The binder covered a largely helical, acid-rich surface of its target, a ribbon-helix-helix CopG domain-containing protein from the TACK group of archaea. Every structure and every effect on binding described here came from computation, not experiment.

Target sequence: MNAENPKEEEQSDKYVEAKVKIDRELYEALIGIMRSRSLNRIVNEALREYISRMGIPRKESRRYAGGRIIMEYIKEKAKLEGEPLKIDDIAEELESEYGIPKMKTLEIIEKMLKEGLLYQPKPGKVMPT

Starting binder: SAEEKMKKVFKKLAKEAKSEKAKKLLAKYPDLNPFQQRILIFIAFRKYFDELSPKTKKEFLQAIKDKYGNDPGFADLIKKIEKKL

Co-folded model of the target and the binder:
């Protein structure tokens, strides 16, 4: 890393120091392509990418992966609320936040009910099994 | 600073919530991962917004705008909050 990158330094001071072990083959591959970038920058870019895939919702086309985010949303919402979830709220929220058509959400909920991943303690409400 | 503003607002939400269940849930905000935090923001609006003081309602809206104002997934929520102020 050369002198300061204004974009990184102008961000709030959110960096922490941690010790990690890196697989030797990965590290040697990094050195081979690392040009002028610091290890810190590359690791943060990789971590942002990993977290983006695993934790942060995306609003792009979800036709092929939409079922997974719907299932994860229902599971996490139920965990936080601790009570059965209204199907209409789930569908509306997923459409508003992620652009998922309500019919797709209903299809996934029906599939989860058939597979026993959800149950319906009351009409119009679901809860993970 | 936007993240710190959101954390401060959720402390106020937890203090103003009427039930112990709501207080405990809203107090979890700083310990949640980003996916869970987004869900809790929507729960807070849907279930607990009406019991907040007018000042706290405005701070909740502003914190959401500061952190998520450029996120299209929050555009509808922001409009709904503005309508209920």
């Amino acid at each position: 890393m050369n002198a300061e990158n204004p974009k990184e330094e102008e961000q709030s001071d959110k960096y922490v120091e941690a010790k990690v072990k890196i697989d030797r083959e990965l590290y040697e591959a990094l050195i081979g392509i690392m040009r002028s970038r610091s290890l810190n920058r590359i690791v943060n870019e990789a971590l942002r990418e990993y977290i983006s895939r695993m934790g942060i919702p995306r609003k792009e086309s979800r036709r092929y992966a939409g079922g997974r985010i719907i299932m994860e949303y229902i599971k996490e919402k139920a965990k936080l609320e601790g009570e059965p979830l209204k199907i209409d709220d789930i569908a509306e929220e997923l459409e508003s936040e992620y652009g998922i058509p309500k019919m797709k959400t209903l299809e996934i909920i029906e599939k989860m009910l058939k597979e026993g991943l959800l149950y319906q303690p009351k009409p119009g409400k679901v809860m993970p099994t | 600073s936007a993240e710190e503003k959101m954390k401060k607002v959720f402390k106020k939400l937890a203090k103003e919530a009427k039930s112990e269940k709501a207080k405990k849930l809203l107090a979890k905000y700083p310990d949640l991962n980003p996916f869970q935090q987004r869900i809790l923001i929507f729960i807070a609006f849907r279930k607990y917004f009406d019991e907040l003081s007018p000042k706290t309602k405005k701070e909740f809206l502003q914190a959401i705008k500061d952190k998520y104002g450029n996120d299209p997934g929050f555009a509808d929520l922001i409009k709904k909050i503005e309508k209920k102020l």

The binder's third helix made most of the contacts. F35, I39 and I43 lay along the target helix bearing Y73 and L80, while R38, R46 and K47 paired with target acids. Each candidate added swaps to the parent sequence, the best binder up to that point, and was compared with it.

Once K to R at position 28 and R to K at position 46 were introduced, the binder was predicted to hold more tightly. Its R28 grazed target L80, while K46 kept a salt bridge to target E93, lost the one to D89 and sat near the like-charged K77. Binder F35 gained contact with target Y98, but other salt bridges disappeared, leaving the improvement poorly explained. This candidate became the parent sequence.

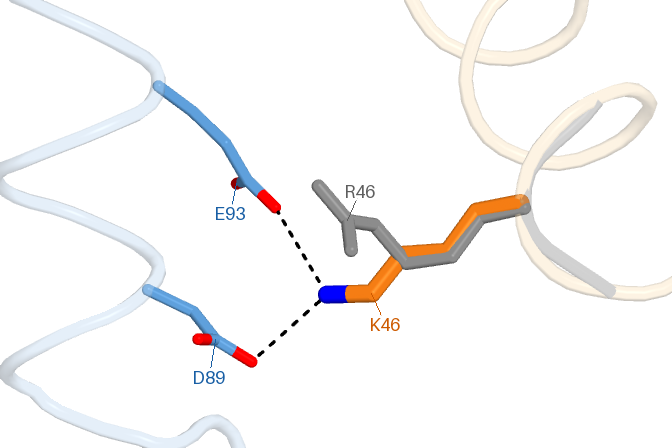
R to K at position 46 near target D89 and E93, with the old binder laid onto the new pose, the old side chain gray, the new one orange and target residues blue. Here and below, any dashes link polar atoms that lie close in one sampled model; a bond that most other predictions lack is treated as absent in the text.

R to L at position 38, K to N at position 47 and G to N at position 73 together severely impaired predicted binding. No reliable complex emerged. Binder R38 had hydrogen-bonded to target Y98 and the backbone of E97, which a leucine side chain cannot do, and neutral asparagine could not replace K47's salt bridges to target E81 and E83.

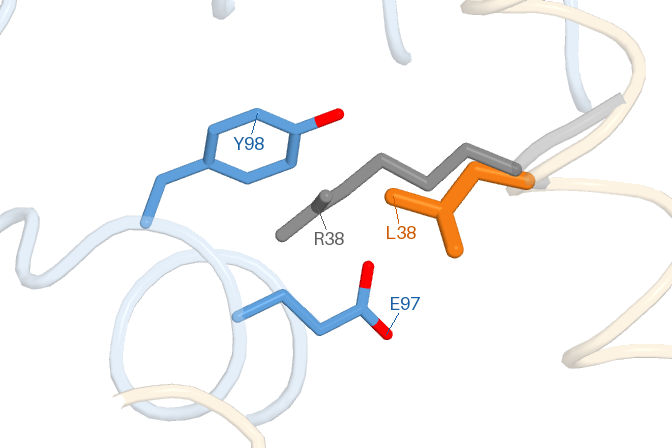
R to L at position 38, laid onto the parent's pose beside target E97 and Y98.

Checked in silico, F to R at position 35 with K to I at position 47 looked like a major downgrade. The binder could not be placed with confidence. Its F35 had rested against target E72, Y73, E76 and Y98, so losing that nonpolar surface, the charge at 47, or both may have been responsible.

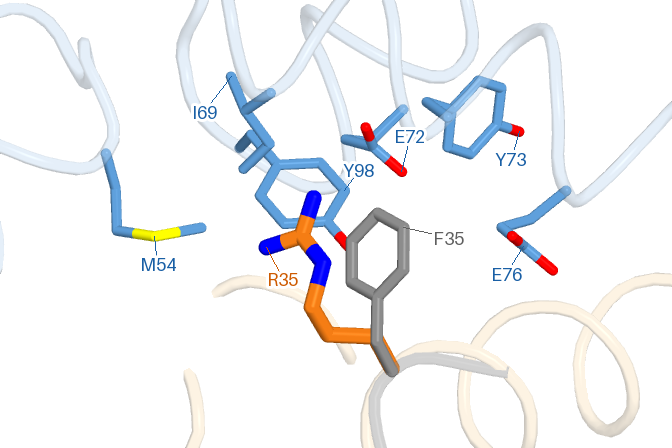
F to R at position 35, laid onto the parent's pose near target E72, Y73, E76 and Y98.

With I to R at position 43 and G to T at position 73 installed, the binder was expected to be far inferior. Its placement was again uncertain. Binder I43 had lain against target L80 and E81, where a long, charged side chain may have fitted poorly, though the threonine could also have been at fault.

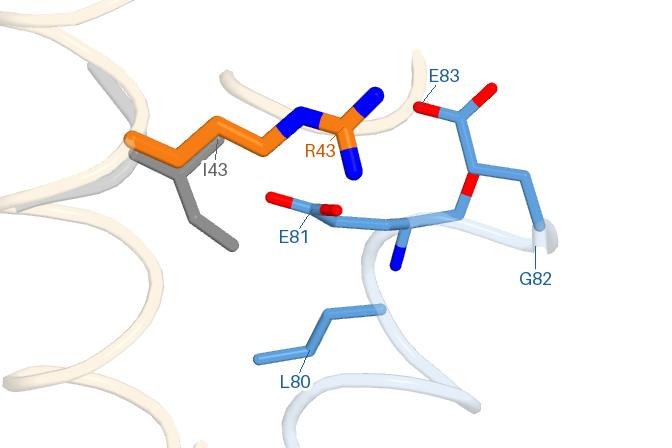
I to R at position 43, laid onto the parent's pose near target L80, E81 and E83.

For F to R at position 42 plus E to D at position 51, predicted binding went up. Binder F42 had merely leaned on target E97, whereas arginine formed a salt bridge with it and lay against E93, plausibly a better match for this acidic patch. Binder R38 and K80 regained their bridges to target E97 and E92, and position 51 made no lasting contact. Both swaps entered the parent sequence.

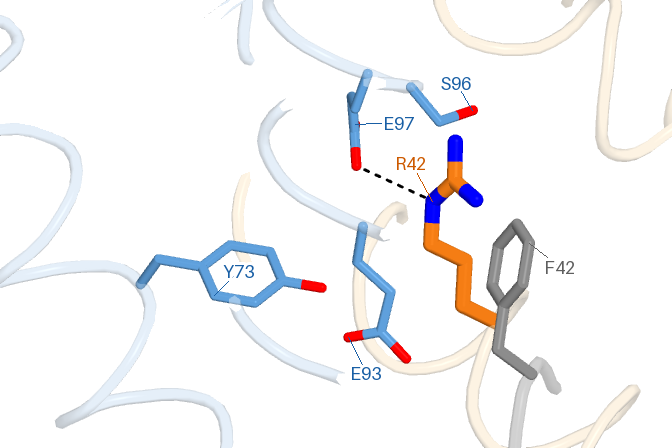
F to R at position 42, with target E93, S96 and E97.

Once K to I at position 46 and P to I at position 72 were made, the modelled binding weakened. In the updated parent sequence, K46 had bridged to target D89, but isoleucine only brushed E93. Position 72 grazed target S96 either way, so the lost charge seemed the likelier cause.

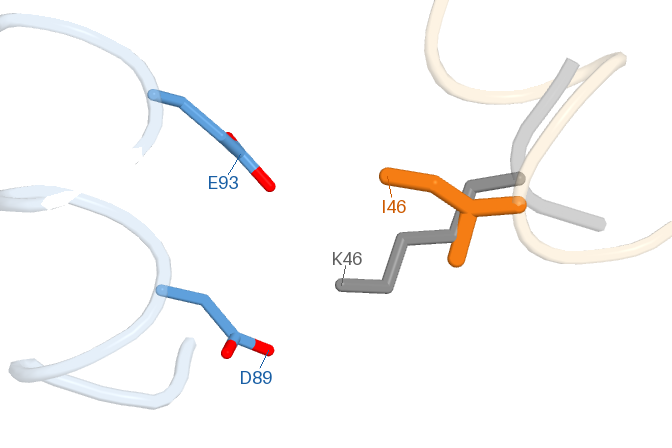
K to I at position 46, with target D89 and E93.

Y to H at position 68 and G to L at position 73 sharply reduced predicted binding. Position 68 stayed clear of the target. Binder G73 had skimmed target S96 and E97, while leucine pressed against R62, E97 and Y98, and binder K80 lost its bridge to target E92. The added bulk may have disturbed the fit.

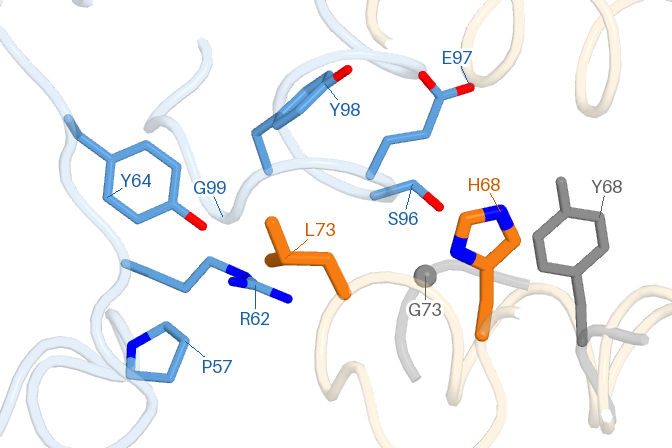
G to L at position 73 and Y to H at position 68, with target R62, S96, E97 and Y98.

Modelled together, K to L at position 21, I to G at position 43 and K to H at position 47 amounted to a steep downgrade. No dependable binding arrangement was found. The swaps removed the side chains that had hydrogen-bonded to the backbone of target E81, covered L80 and bridged to E83, respectively, stripping one end of the interface.

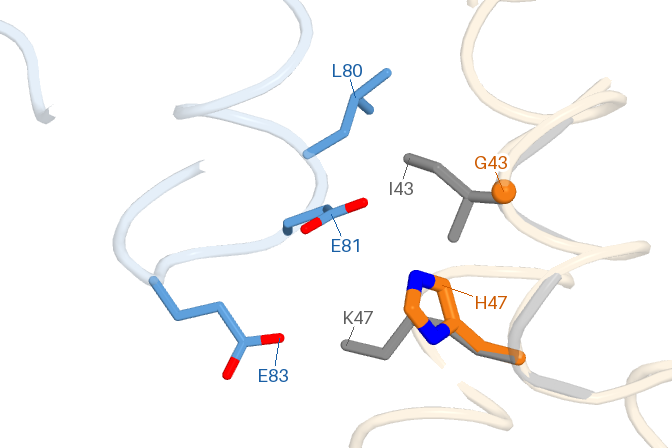
K to H at position 47 and I to G at position 43, laid onto the parent's pose near target L80, E81 and E83.

With F to K at position 35 and I to L at position 39 in place, the candidate was predicted to be a much poorer binder. Leucine kept isoleucine's contacts with target Y73, E76, K77 and L80, but lysine retained none of phenylalanine's. Position 35 appeared to need nonpolar packing more than charge, despite the nearby acids.

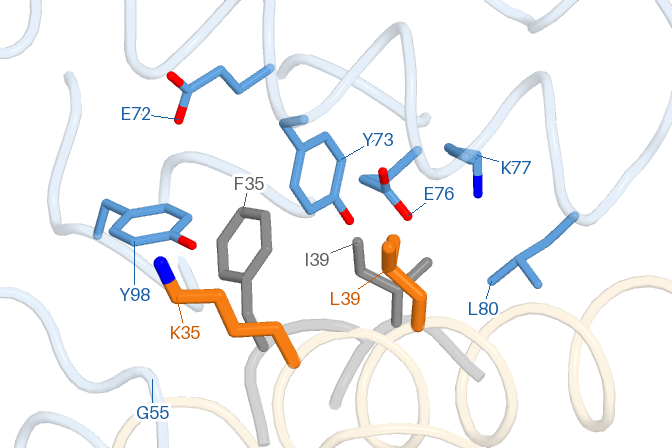
I to L at position 39 and F to K at position 35, with target E72, Y73, E76, K77 and L80.

For P to L at position 34 plus I to V at position 39, computed binding dropped steeply. The binder lost a faint touch on target M54, and valine met the same target residues as isoleucine. These contacts did not explain so large a fall, though looser packing or an altered start to the third helix might have.

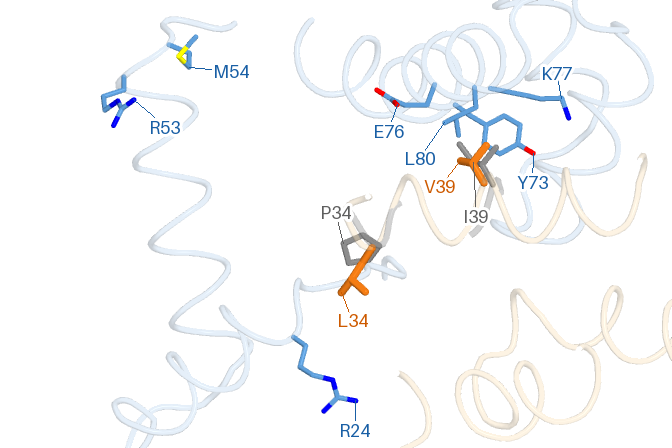
I to V at position 39 and P to L at position 34, with target M54, Y73, E76, K77 and L80.

Once F to T at position 35 and Q to R at position 36 were introduced, predicted binding became far weaker. The short threonine made no lasting target contact. Arginine replaced glutamine's hydrogen bond to target E76 with a salt bridge and reached L80, but also approached the positive K79. Lost packing and repulsion may both have contributed.

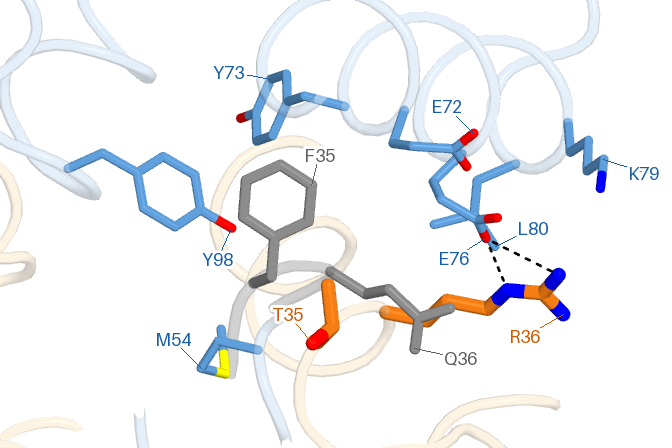
F to T at position 35 and Q to R at position 36, with target Y73, E76, K79 and L80.

K to R at position 24, N to T at position 33 and K to R at position 58 left predicted binding about where it was. None of these positions engaged the target steadily before or after, and the parent sequence was kept.

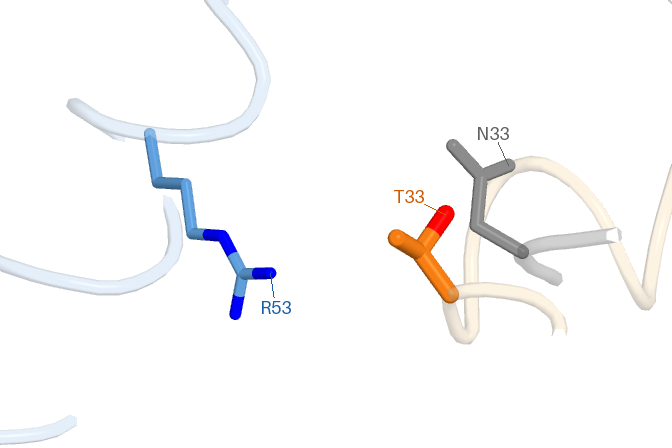
N to T at position 33, with target R53.

Checked in silico, L to M at position 40, I to M at position 43 and D to S at position 76 looked like a downgrade. Positions 40 and 76 kept their light touches on target L80 and S96. Binder M43 still met target E81 but no longer L80, and binder K21 lost its hydrogen bond to E81's backbone, suggesting that this end had loosened.

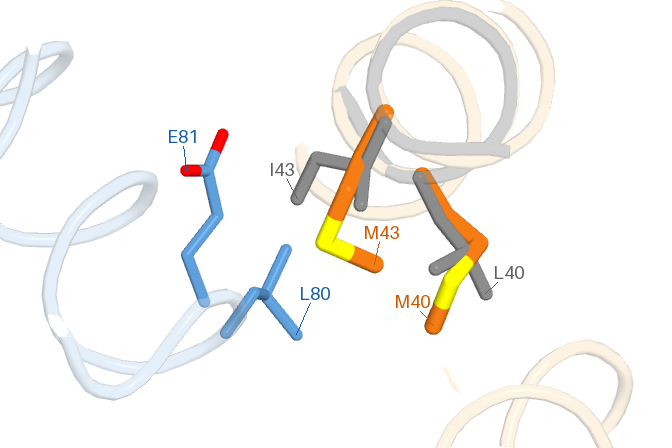
I to M at position 43 and L to M at position 40 near target L80 and E81, with the old binder laid onto the new pose.

With K to H at position 46 and D to Y at position 76 installed, the binder was expected to be much inferior. Histidine, usually uncharged, gave up the bridge to target D89 and only grazed E93. Tyrosine made fuller contact with target S96 than aspartate had, but either failed to compensate or added harm.

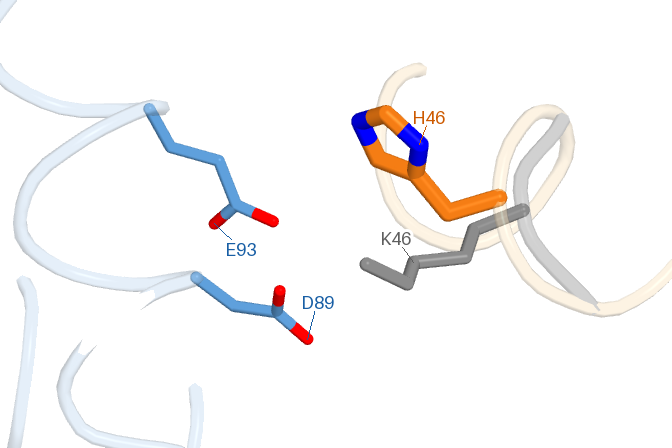
K to H at position 46, with target D89 and E93.

For A to G at position 22, F to M at position 35 and F to Y at position 45, predicted binding rose. Only position 35 touched the target steadily, keeping E72 and Y73 while letting go of E76 and Y98. Binder K46 gained a bridge to target E92. Flexible, nonpolar methionine may have suited the site, but no swap could be credited alone. This became the parent sequence.

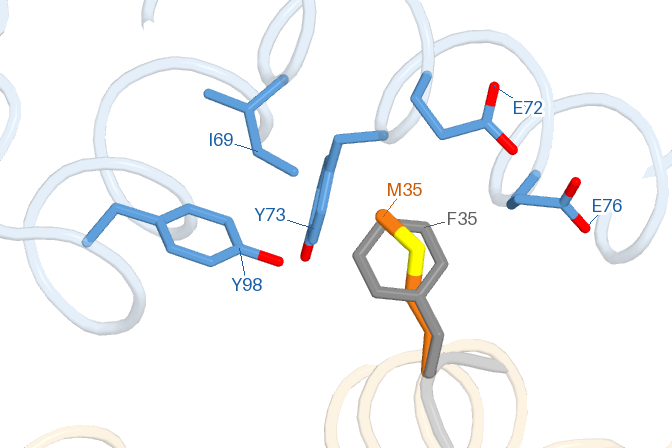
F to M at position 35 near target E72, Y73, E76 and Y98, with the old binder laid onto the new pose.

Once R to Y at position 28, I to F at position 39 and N to S at position 70 were made, predicted binding became much weaker. The model settled on no trustworthy complex. Binder R28 had only skimmed target K79 and L80, and N70 had stood clear, so suspicion fell on the large ring replacing I39 amid target Y73, E76, K77 and L80.

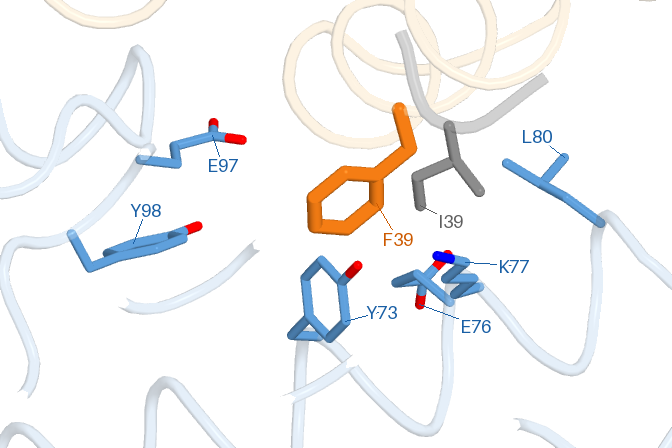
I to F at position 39, with target Y73, E76, K77 and L80.

Q to N at position 36 and G to T at position 73 greatly impaired modelled binding. Asparagine kept the hydrogen bond to target E76 and added contact with L80, while threonine lay against E97, which glycine had only grazed. No lost interaction explained the size of the drop, though crowding at position 73 would fit the other swaps there.

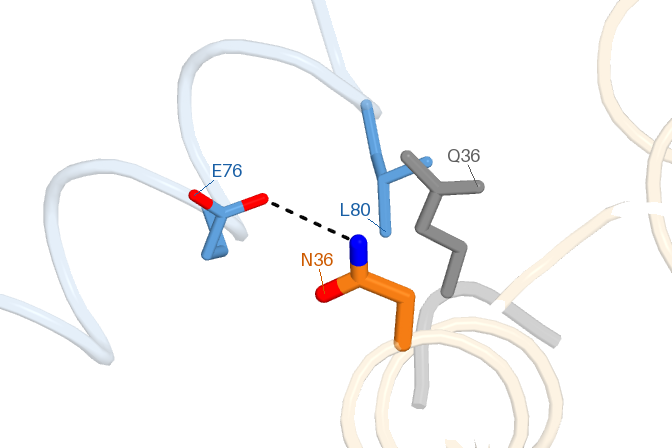
Q to N at position 36, with target E76 and L80.

The best design was the last parent sequence, carrying G22, R28, M35, R42, Y45, K46 and D51. It had a confidently modelled interface and was predicted to bind far better than the starting binder.

Final binder: SAEEKMKKVFKKLAKEAKSEKGKKLLARYPDLNPMQQRILIRIAYKKYFDDLSPKTKKEFLQAIKDKYGNDPGFADLIKKIEKKL

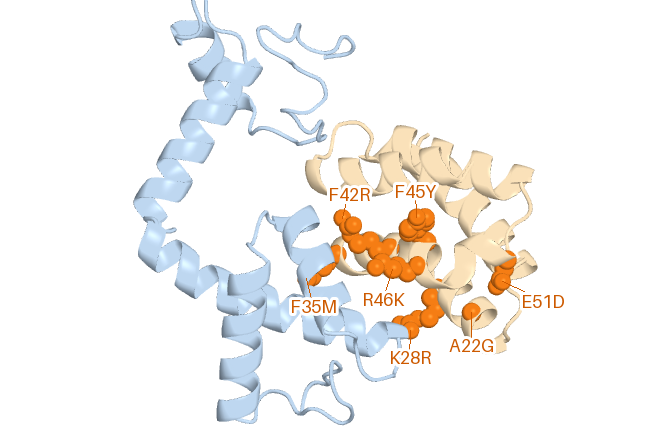
The whole final complex, with the target pale blue, the binder pale orange and side chains that differ from the start as orange spheres.

Overall, the predictions favored a nonpolar strip on the binder's third helix, supported by positive charges. The strip used methionine or phenylalanine at 35 against target E72 and Y73, and isoleucine at 39 and 43 against target L80, which binder L25 and L32 also covered. Binder Q36 hydrogen-bonded to target E76. Among the charges, binder R38 and R42 paired with target E97, K46 with D89 and E92, K80 with E92, K47 with E81 and E83, and K21 with E83.

The predictions disfavored charged or small polar side chains at binder position 35, replacing either isoleucine, removing the positive charge at 38, 46 or 47, and anything larger than glycine at 73. Because every candidate combined swaps, these preferences were inferred from patterns and none was isolated.